# Side-chain swaps in a nanobody against a hydrogenase maturation protease

How does a binder cover a greasy patch that has charged groups all around it? The site on this hydrogenase maturation protease from Planctomycetia is mostly helical, with leucine, isoleucine and tyrosine lying among glutamates and arginines. Burying the nonpolar groups is favorable, but any charge stripped of water needs a new partner.

Target sequence: MRPTTETNQLGPSIEVQLSDVLEGHVCIVGIGNRHRCDDAAGPQVIDLRRSGTPGVWIDAGVAPENYLELIARAKPDTVLLVDAVDFGGSPGDCRITDINALETAAISTHAGSLRLLGEYLSIRNGVRPWVLAIQPQRIEMGEGLSEPVASTVGRIAVLLSDLLSNRG

Starting nanobody: QVQLQESGGGLVQAGGSLRLSCKASGITLSLYFMTWYRQAPGKERELVALINREGGSLTVDSVKGRFTISRDNVQNTVYLEMNNLKPEDTAVYYCNALDVETRREYWGQGTQVTVSS

Predicted starting complex, target first:
């Protein structure tokens, strides 16, 4: 009788992925419309950060371009954009991707402007932003996150707060 | 020698329009990431609009729908079309050219825009 072989393929957890990309001085930017249900995910992560957590935390709302000079002058080593993105996952799924790998057809609430923002920061600061994409369930007009997105947002806020506070 | 020369500023009444130009010599602007900044008295310099080499552009929220950045690579010039001007748009406007490979930066000396109420 031969033993059964399983493919033991473990992808990195979101905690490991965040730990790998967050280096040095960190700028976290929440992007989204607070009045469109799960599109509030990015701004809500900013709201839920633990008081006193290091780094620059920006609620950019629907206009991240208004904060480009603030971000650039902070001279961050890492820029993490947090945004609701339909990448075809299940609601509440999240992943980290390079801003230039974000497909145009994977609909961000900011219709491609994130790429130009990333280009500016890359040239100006030598920093290519990462995107923490959170899969929405609903983005119609309305208040409040869906349950799966709210769960993910809460977990991300705790993870970011812990990772940034425990660094040397 | 590299020079960026802004022009087209001046005094205009609220609701009016101006077109700023940034003409370059000593560099080929088609190879550069171009940005307009402004600085009002007593305030920090702020980004207004940017345009990449391919013509992709952004404007900040306070001027969205009123200002348009464009480039004319034949004339080696970048423009800022400013419509429906407001007193809060009063500032010195600066053109900036940024080399995408070396990150070397060039600034113009600025052009004054004054919007009267």
């Amino acid at each position: 009788m031969r033993p059964t072989t399983e493919t033991n393929q473990l992808g990195p957890s979101i905690e490991v992925q965040l730990s790998d990309v967050l280096e040095g001085h960190v700028c976290i930017v929440g992007i989204g419309n607070r009045h469109r249900c799960d599109d509030a995910a990015g701004p809500q992560v900013i709201d839920l950060r633990r008081s006193g957590t290091p780094g620059v935390w920006i609620d950019a709302g629907v206009a991240p371009e208004n904060y480009l000079e603030l971000i650039a002058r902070a001279k961050p080593d890492t820029v993490l954009l947090v945004d609701a993105v339909d990448f075809g996952g299940s609601p509440g799924d999240c992943r980290i991707t390079d801003i230039n790998a974000l497909e145009t057809a994977a609909i961000s609430t900011h219709a491609g402007s994130l790429r130009l923002l990333g280009e500016y920061l890359s040239i100006r600061n030598g920093v290519r932003p990462w995107v923490l994409a959170i899969q929405p369930q609903r983005i119609e007009m309305g208040e409040g996150l869906s349950e799966p997105v709210a769960s993910t947002v809460g977990r991300i806020a705790v993870l970011l707060s812990d990772l940034l506070s425990n660094r040397g | 020698q590299v020079q960026l020369q802004e022009s087209g500023g001046g005094l205009v009444q609220a609701g009016g329009s101006l077109r700023l130009s940034c003409k370059a010599s000593g560099i080929t602007l088609s190879l550069y990431f171009m940005t307009w900044y402004r600085q009002a008295p007593g305030k920090e310099r702020e980004l207004v609009a940017l345009i990449n080499r391919e013509g992709g552009s952004l404007t900040v929220d306070s001027v969205k729908g009123r200002f348009t950045i464009s480039r004319d690579n034949v004339q080696n010039t970048v423009y800022l079309e400013m419509n429906n001007l407001k007193p809060e748009d009063t500032a010195v406007y600066y053109c900036n050219a940024l080399d995408v490979e070396t990150r070397r930066e060039y600034w113009g000396q600025g052009t004054q825009v004054t919007v009267s109420s």

Numbering is sequential along each chain, without an antibody scheme. All structures and binding changes here are computed predictions, not laboratory measurements.

At the start, the binder's Phe33, Leu50 and Leu98 cover a patch formed by the target's Leu116, Tyr120 and Ile123, while framework residues reach target charges such as Glu69 and Arg73. Each variant is made from, and compared with, the best design so far, called the parent.

## F33P

The F33P substitution is predicted to reduce affinity sharply. In the parent, Phe33 of CDR1 rests against the target's Leu116, Glu119, Tyr120 and Ile123. The variant has no reliable pose, but proline removes the aromatic ring and constrains the backbone, and either could be costly.

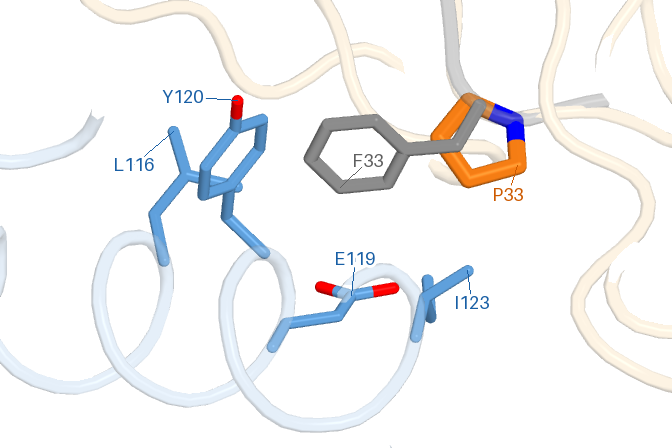
F33P overlaid on the parent's pose, with the old side chain gray, the new one orange, and target Leu116, Glu119, Tyr120 and Ile123 blue. These views use one predicted model apiece and draw its polar contacts as dashes; the discussion ignores those that don't recur across predictions.

## F33K

The F33K variant is modelled as a far weaker binder than the parent. It too cannot be placed with confidence. Lysine probably suits this spot poorly because it offers a flexible, charged chain where a flat ring covered largely nonpolar surface.

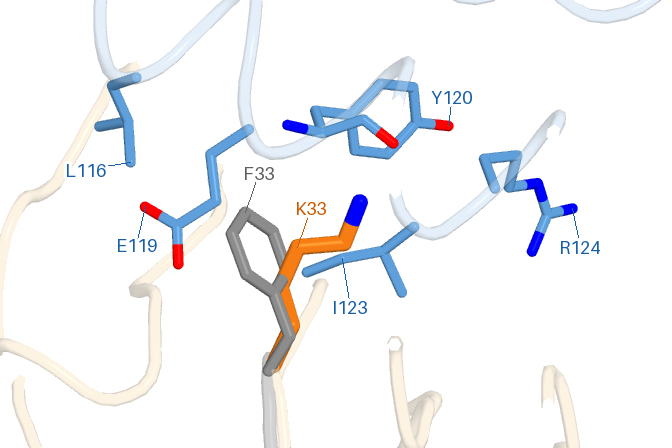
F33K overlaid on the parent's pose, beside target Leu116, Glu119, Tyr120, Ile123 and Arg124.

## F33W and S57F

Swapping in F33W and S57F is expected to leave the nanobody a weaker binder. Trp33 still meets the target's Glu119, Tyr120 and Ile123, but both it and binder Leu50 lose target Leu116. Binder position 57 only grazes that leucine, before and after. The larger ring may disturb the fit, although neither swap is tested alone.

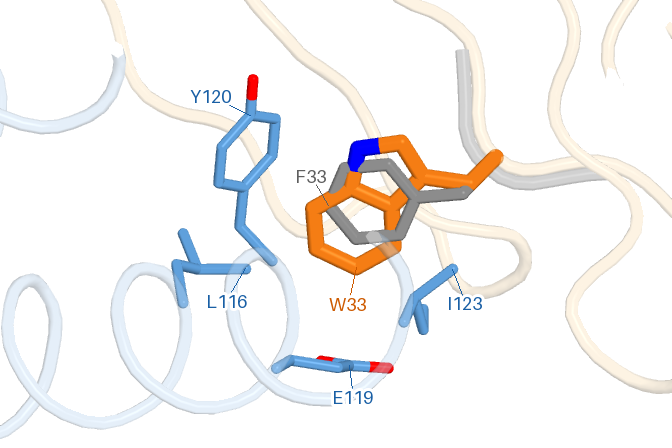
F33W with target Leu116, Glu119, Tyr120 and Ile123.

## F33Y and L98W

In this binder, F33Y with L98W greatly reduces predicted binding. The parent's Phe33 and its CDR3 residue Leu98 both touch target Ile123, so enlarging them together may crowd that helix. With no dependable pose, the cause remains open.

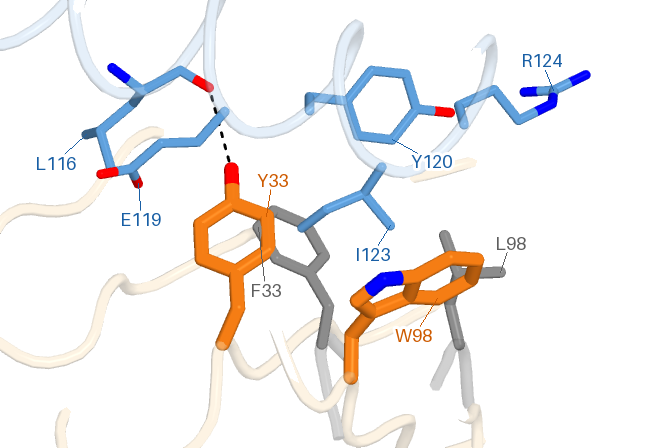
F33Y and L98W with target Leu116, Glu119, Tyr120, Ile123 and Arg124.

## E105Q

The E105Q substitution enhances predicted affinity and gives a new parent. Glu105 in the binder's CDR3 forms a salt bridge with target Arg124, whereas the neutral Gln105 hardly reaches it. The contacts do not explain the gain. One possibility is that the ion pair does not repay the cost of removing water from its charges.

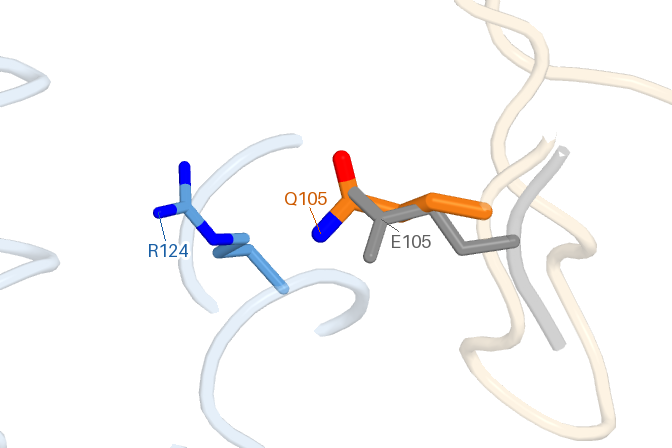
E105Q beside target Arg124.

## G56S and S57W

The variant with G56S and S57W is computed to bind more strongly than the parent, and both swaps are carried forward. These CDR2 positions only brush target Leu116 in either design. The new contact lies elsewhere, a hydrogen bond from the binder's framework Tyr37 to target Arg124. This suggests a change in how the nanobody sits, for which neither swap can take sole credit.

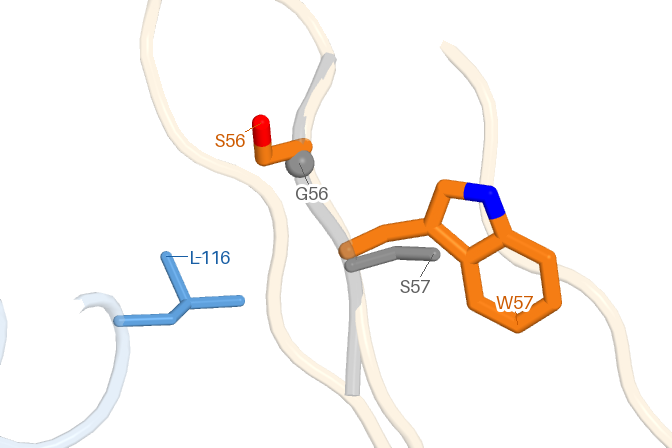
G56S and S57W near target Leu116.

## F33V

Swapping in F33V is predicted to leave a much weaker binder. Val33 keeps contact with the target's Tyr120 but loses its Leu116, Glu119 and Ile123. Being nonpolar is apparently not enough here: the position seems to need the particular reach and shape of phenylalanine.

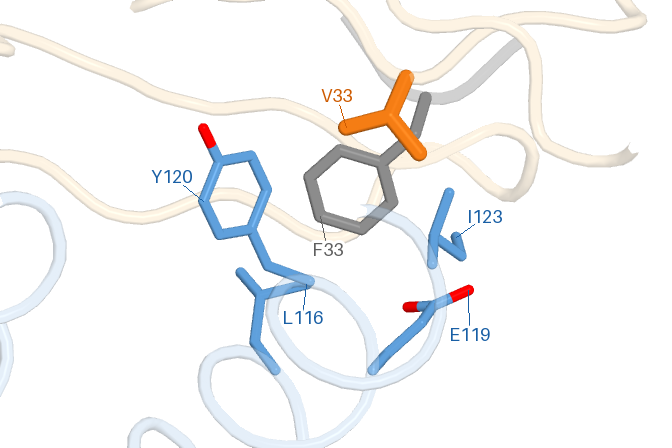
F33V with target Leu116, Glu119, Tyr120 and Ile123.

## L58M

In this binder, L58M leaves modelled binding about the same, so the parent stays. Leu58 in CDR2 lies against the target's Glu65, Leu116 and Leu117, while Met58 lies against its Ser113 and Leu116. A nonpolar side chain of similar size seems to trade one set of contacts for a comparable one.

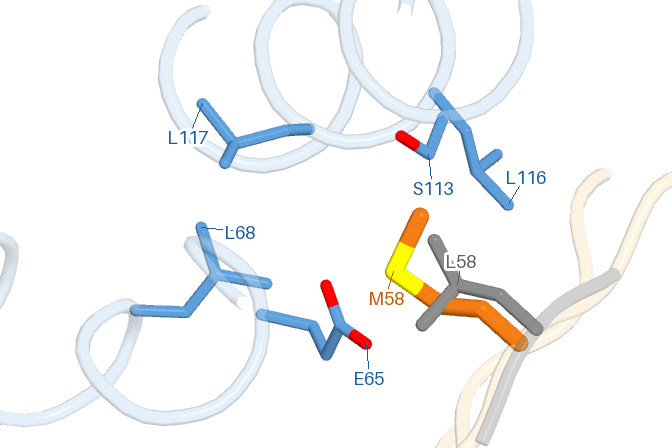
L58M with target Glu65, Leu68, Ser113, Leu116 and Leu117.

## L50Y

The L50Y substitution strongly reduces computed affinity. Leu50 in CDR2 bridges the target's Leu116 and Tyr120. Tyr50 keeps the former but exchanges the latter for target Leu68. The longer, rigid ring probably cannot fit where leucine does, and its new contact does not appear to compensate.

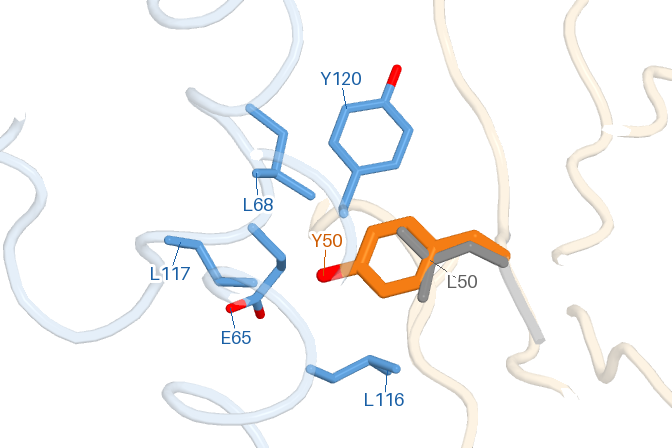
L50Y with target Glu65, Leu68, Leu116, Leu117 and Tyr120.

## L98F

The L98F variant is a weaker binder than the parent in the prediction. Leu98 nestles among the target's Tyr120, Ile123 and Arg124, but Phe98 retains only Ile123. The hydrogen bond from binder Tyr37 to target Arg124 disappears, and binder Arg103 leaves target Ile123 and bonds to the backbone of target Ser122. A branched side chain seems to fit this corner better than a flat ring.

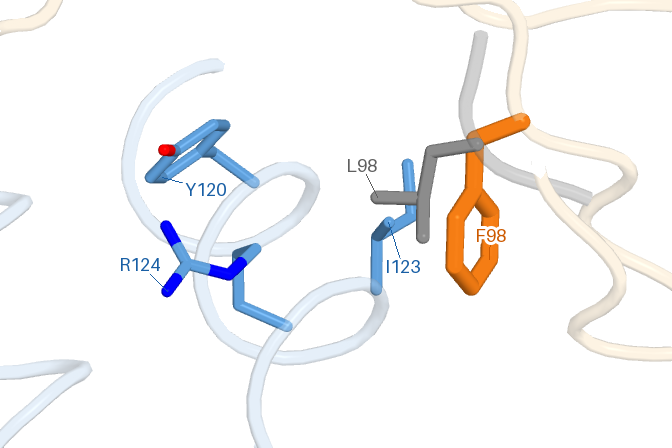
L98F with target Tyr120, Ile123 and Arg124.

## L58S and L98F

Swapping in L58S and L98F is expected to weaken binding. Ser58 gains a hydrogen bond to the target's Glu65 but gives up its Leu116 and Leu117. Phe98 again touches only target Ile123, with the same changes at binder Tyr37 and Arg103. Because L98F is unfavorable alone, the serine's own effect is unclear.

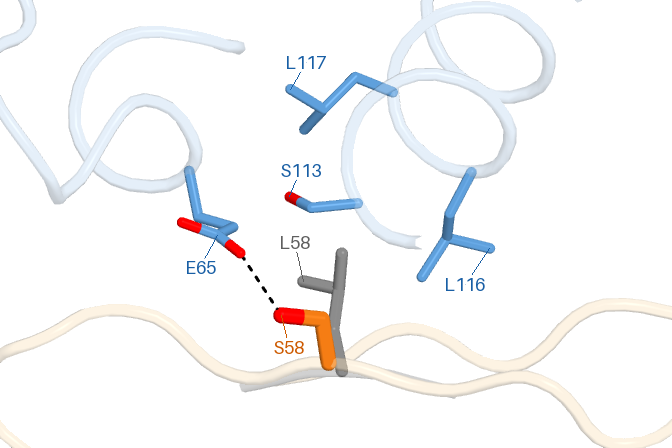
L58S with target Glu65, Ser113, Leu116 and Leu117.

## E54D and W57S

In this binder, E54D with W57S reduces predicted binding. Glu54 in CDR2 sits near the like charge of target Glu119. The shorter Asp54 makes no lasting contact, and binder Arg53 now forms a salt bridge with that glutamate. However, binder Leu47 and Asn52 lose their packing against target Tyr120 and Glu119, respectively, while position 57 stays peripheral. Lost packing may outweigh better charge pairing, though either swap could be responsible.

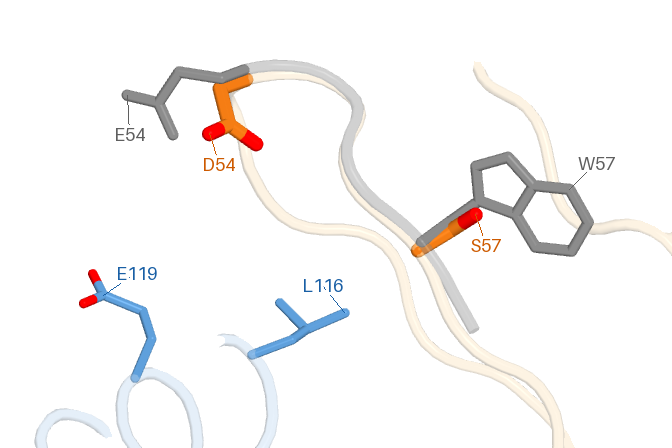
E54D and W57S with target Leu116 and Glu119.

## L98F and V100M

Together, the L98F and V100M substitutions are roughly neutral for predicted affinity, and neither is kept. Phe98 again holds only target Ile123, but Met100 in CDR3 adds target Glu119 to the Ile123 contact that valine makes. Binder Leu47 and Leu58 also reach target Glu69 and Leu68, respectively. Since L98F alone is a setback, the longer methionine plausibly offsets it.

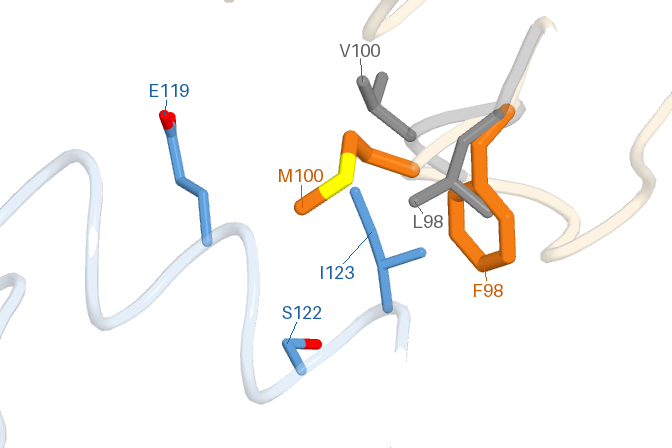
L98F and V100M with target Glu119, Ser122 and Ile123, the parent overlaid on the variant's pose.

## L29S

The L29S variant is modelled as a stronger binder than the parent and replaces it. Neither leucine nor serine at this CDR1 position makes steady contact with the target. Nearby, however, binder Tyr32 now hydrogen-bonds to target Glu119 and leans on both that residue and target Ile123. Binder Leu47 and Asn52 lose packing on target Tyr120 and Glu119, so those losses are tolerable in this setting. The serine may let the loop settle in a way that brings Tyr32 into play.

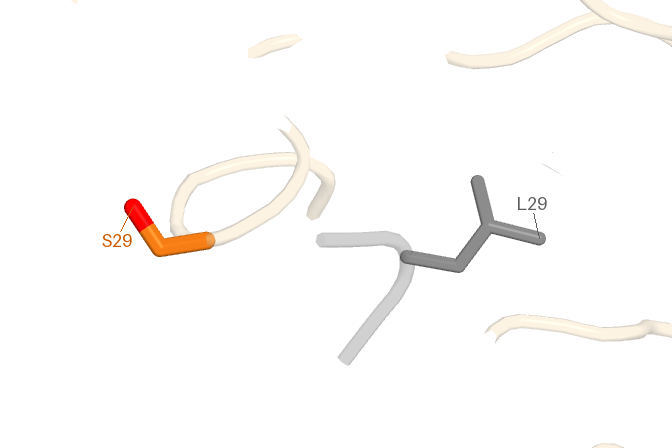
L29S, with the parent overlaid on the variant's pose and no target residue near enough to draw.

## N52S and L58Y

Swapping in N52S and L58Y is predicted to leave a far weaker binder. In the parent, both CDR2 residues touch target Leu116, and Asn52 hydrogen-bonds to target Glu119. The variant has no trustworthy pose. Serine may be too short or tyrosine too bulky, but the effects cannot be separated.

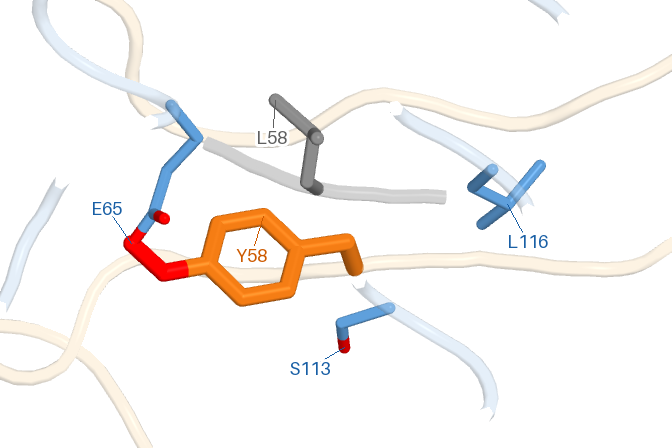
L58Y with target Glu65, Ser113 and Leu116.

## S56P and L58H

In this binder, S56P with L58H sharply reduces computed binding. The parent's Ser56, Leu58 and Leu50 all rest on target Leu116. In the variant, Pro56 scarcely reaches it, and Leu50 shifts to target Leu68. His58 also leaves it, staying on target Glu65 and hydrogen-bonding to target Asn66. Uncovering the target's Leu116 is a likely cost of this pair.

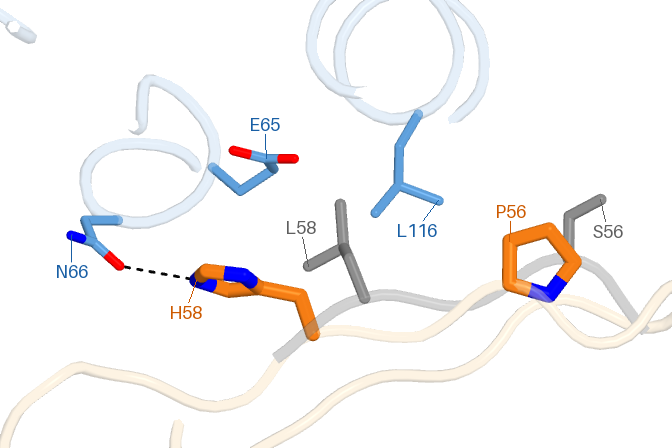
L58H and S56P with target Glu65, Asn66 and Leu116.

## The design with L29S, G56S, S57W and E105Q

The best design carries these four swaps and is predicted to bind far better than the starting nanobody.

Final sequence: QVQLQESGGGLVQAGGSLRLSCKASGITSSLYFMTWYRQAPGKERELVALINREGSWLTVDSVKGRFTISRDNVQNTVYLEMNNLKPEDTAVYYCNALDVETRRQYWGQGTQVTVSS

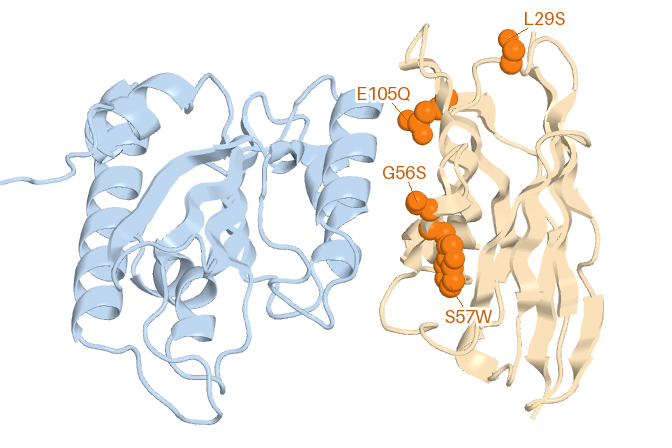
The final complex, with the target pale blue, the binder pale orange and the side chains changed from the start as orange spheres.

## What this target wants

The predictions favor a closely fitted nonpolar center over the target's Leu116, Tyr120 and Ile123. On the binder, that means phenylalanine at 33, leucine at 50 and 98, and leucine or methionine at 58, with Val100 and Arg103 also covering target Ile123.

Around this center, the favored design uses neutral hydrogen-bonding groups. Binder Tyr32 and Asn52 meet target Glu119, and binder Tyr37 meets the target's Glu69, Tyr120 and Arg124. Binder Glu44 keeps its salt bridge to target Arg73, yet glutamine is preferred to glutamate at binder position 105. The other predicted gains, from binder Ser29 and from Ser56 with Trp57, also arise outside the center and probably act indirectly.

The predictions disfavor proline, a charge or a small side chain at binder position 33, aromatic rings at 50 or 98, and combinations that pull CDR2 off target Leu116. They also suggest that a new hydrogen bond or salt bridge is a poor exchange for central packing.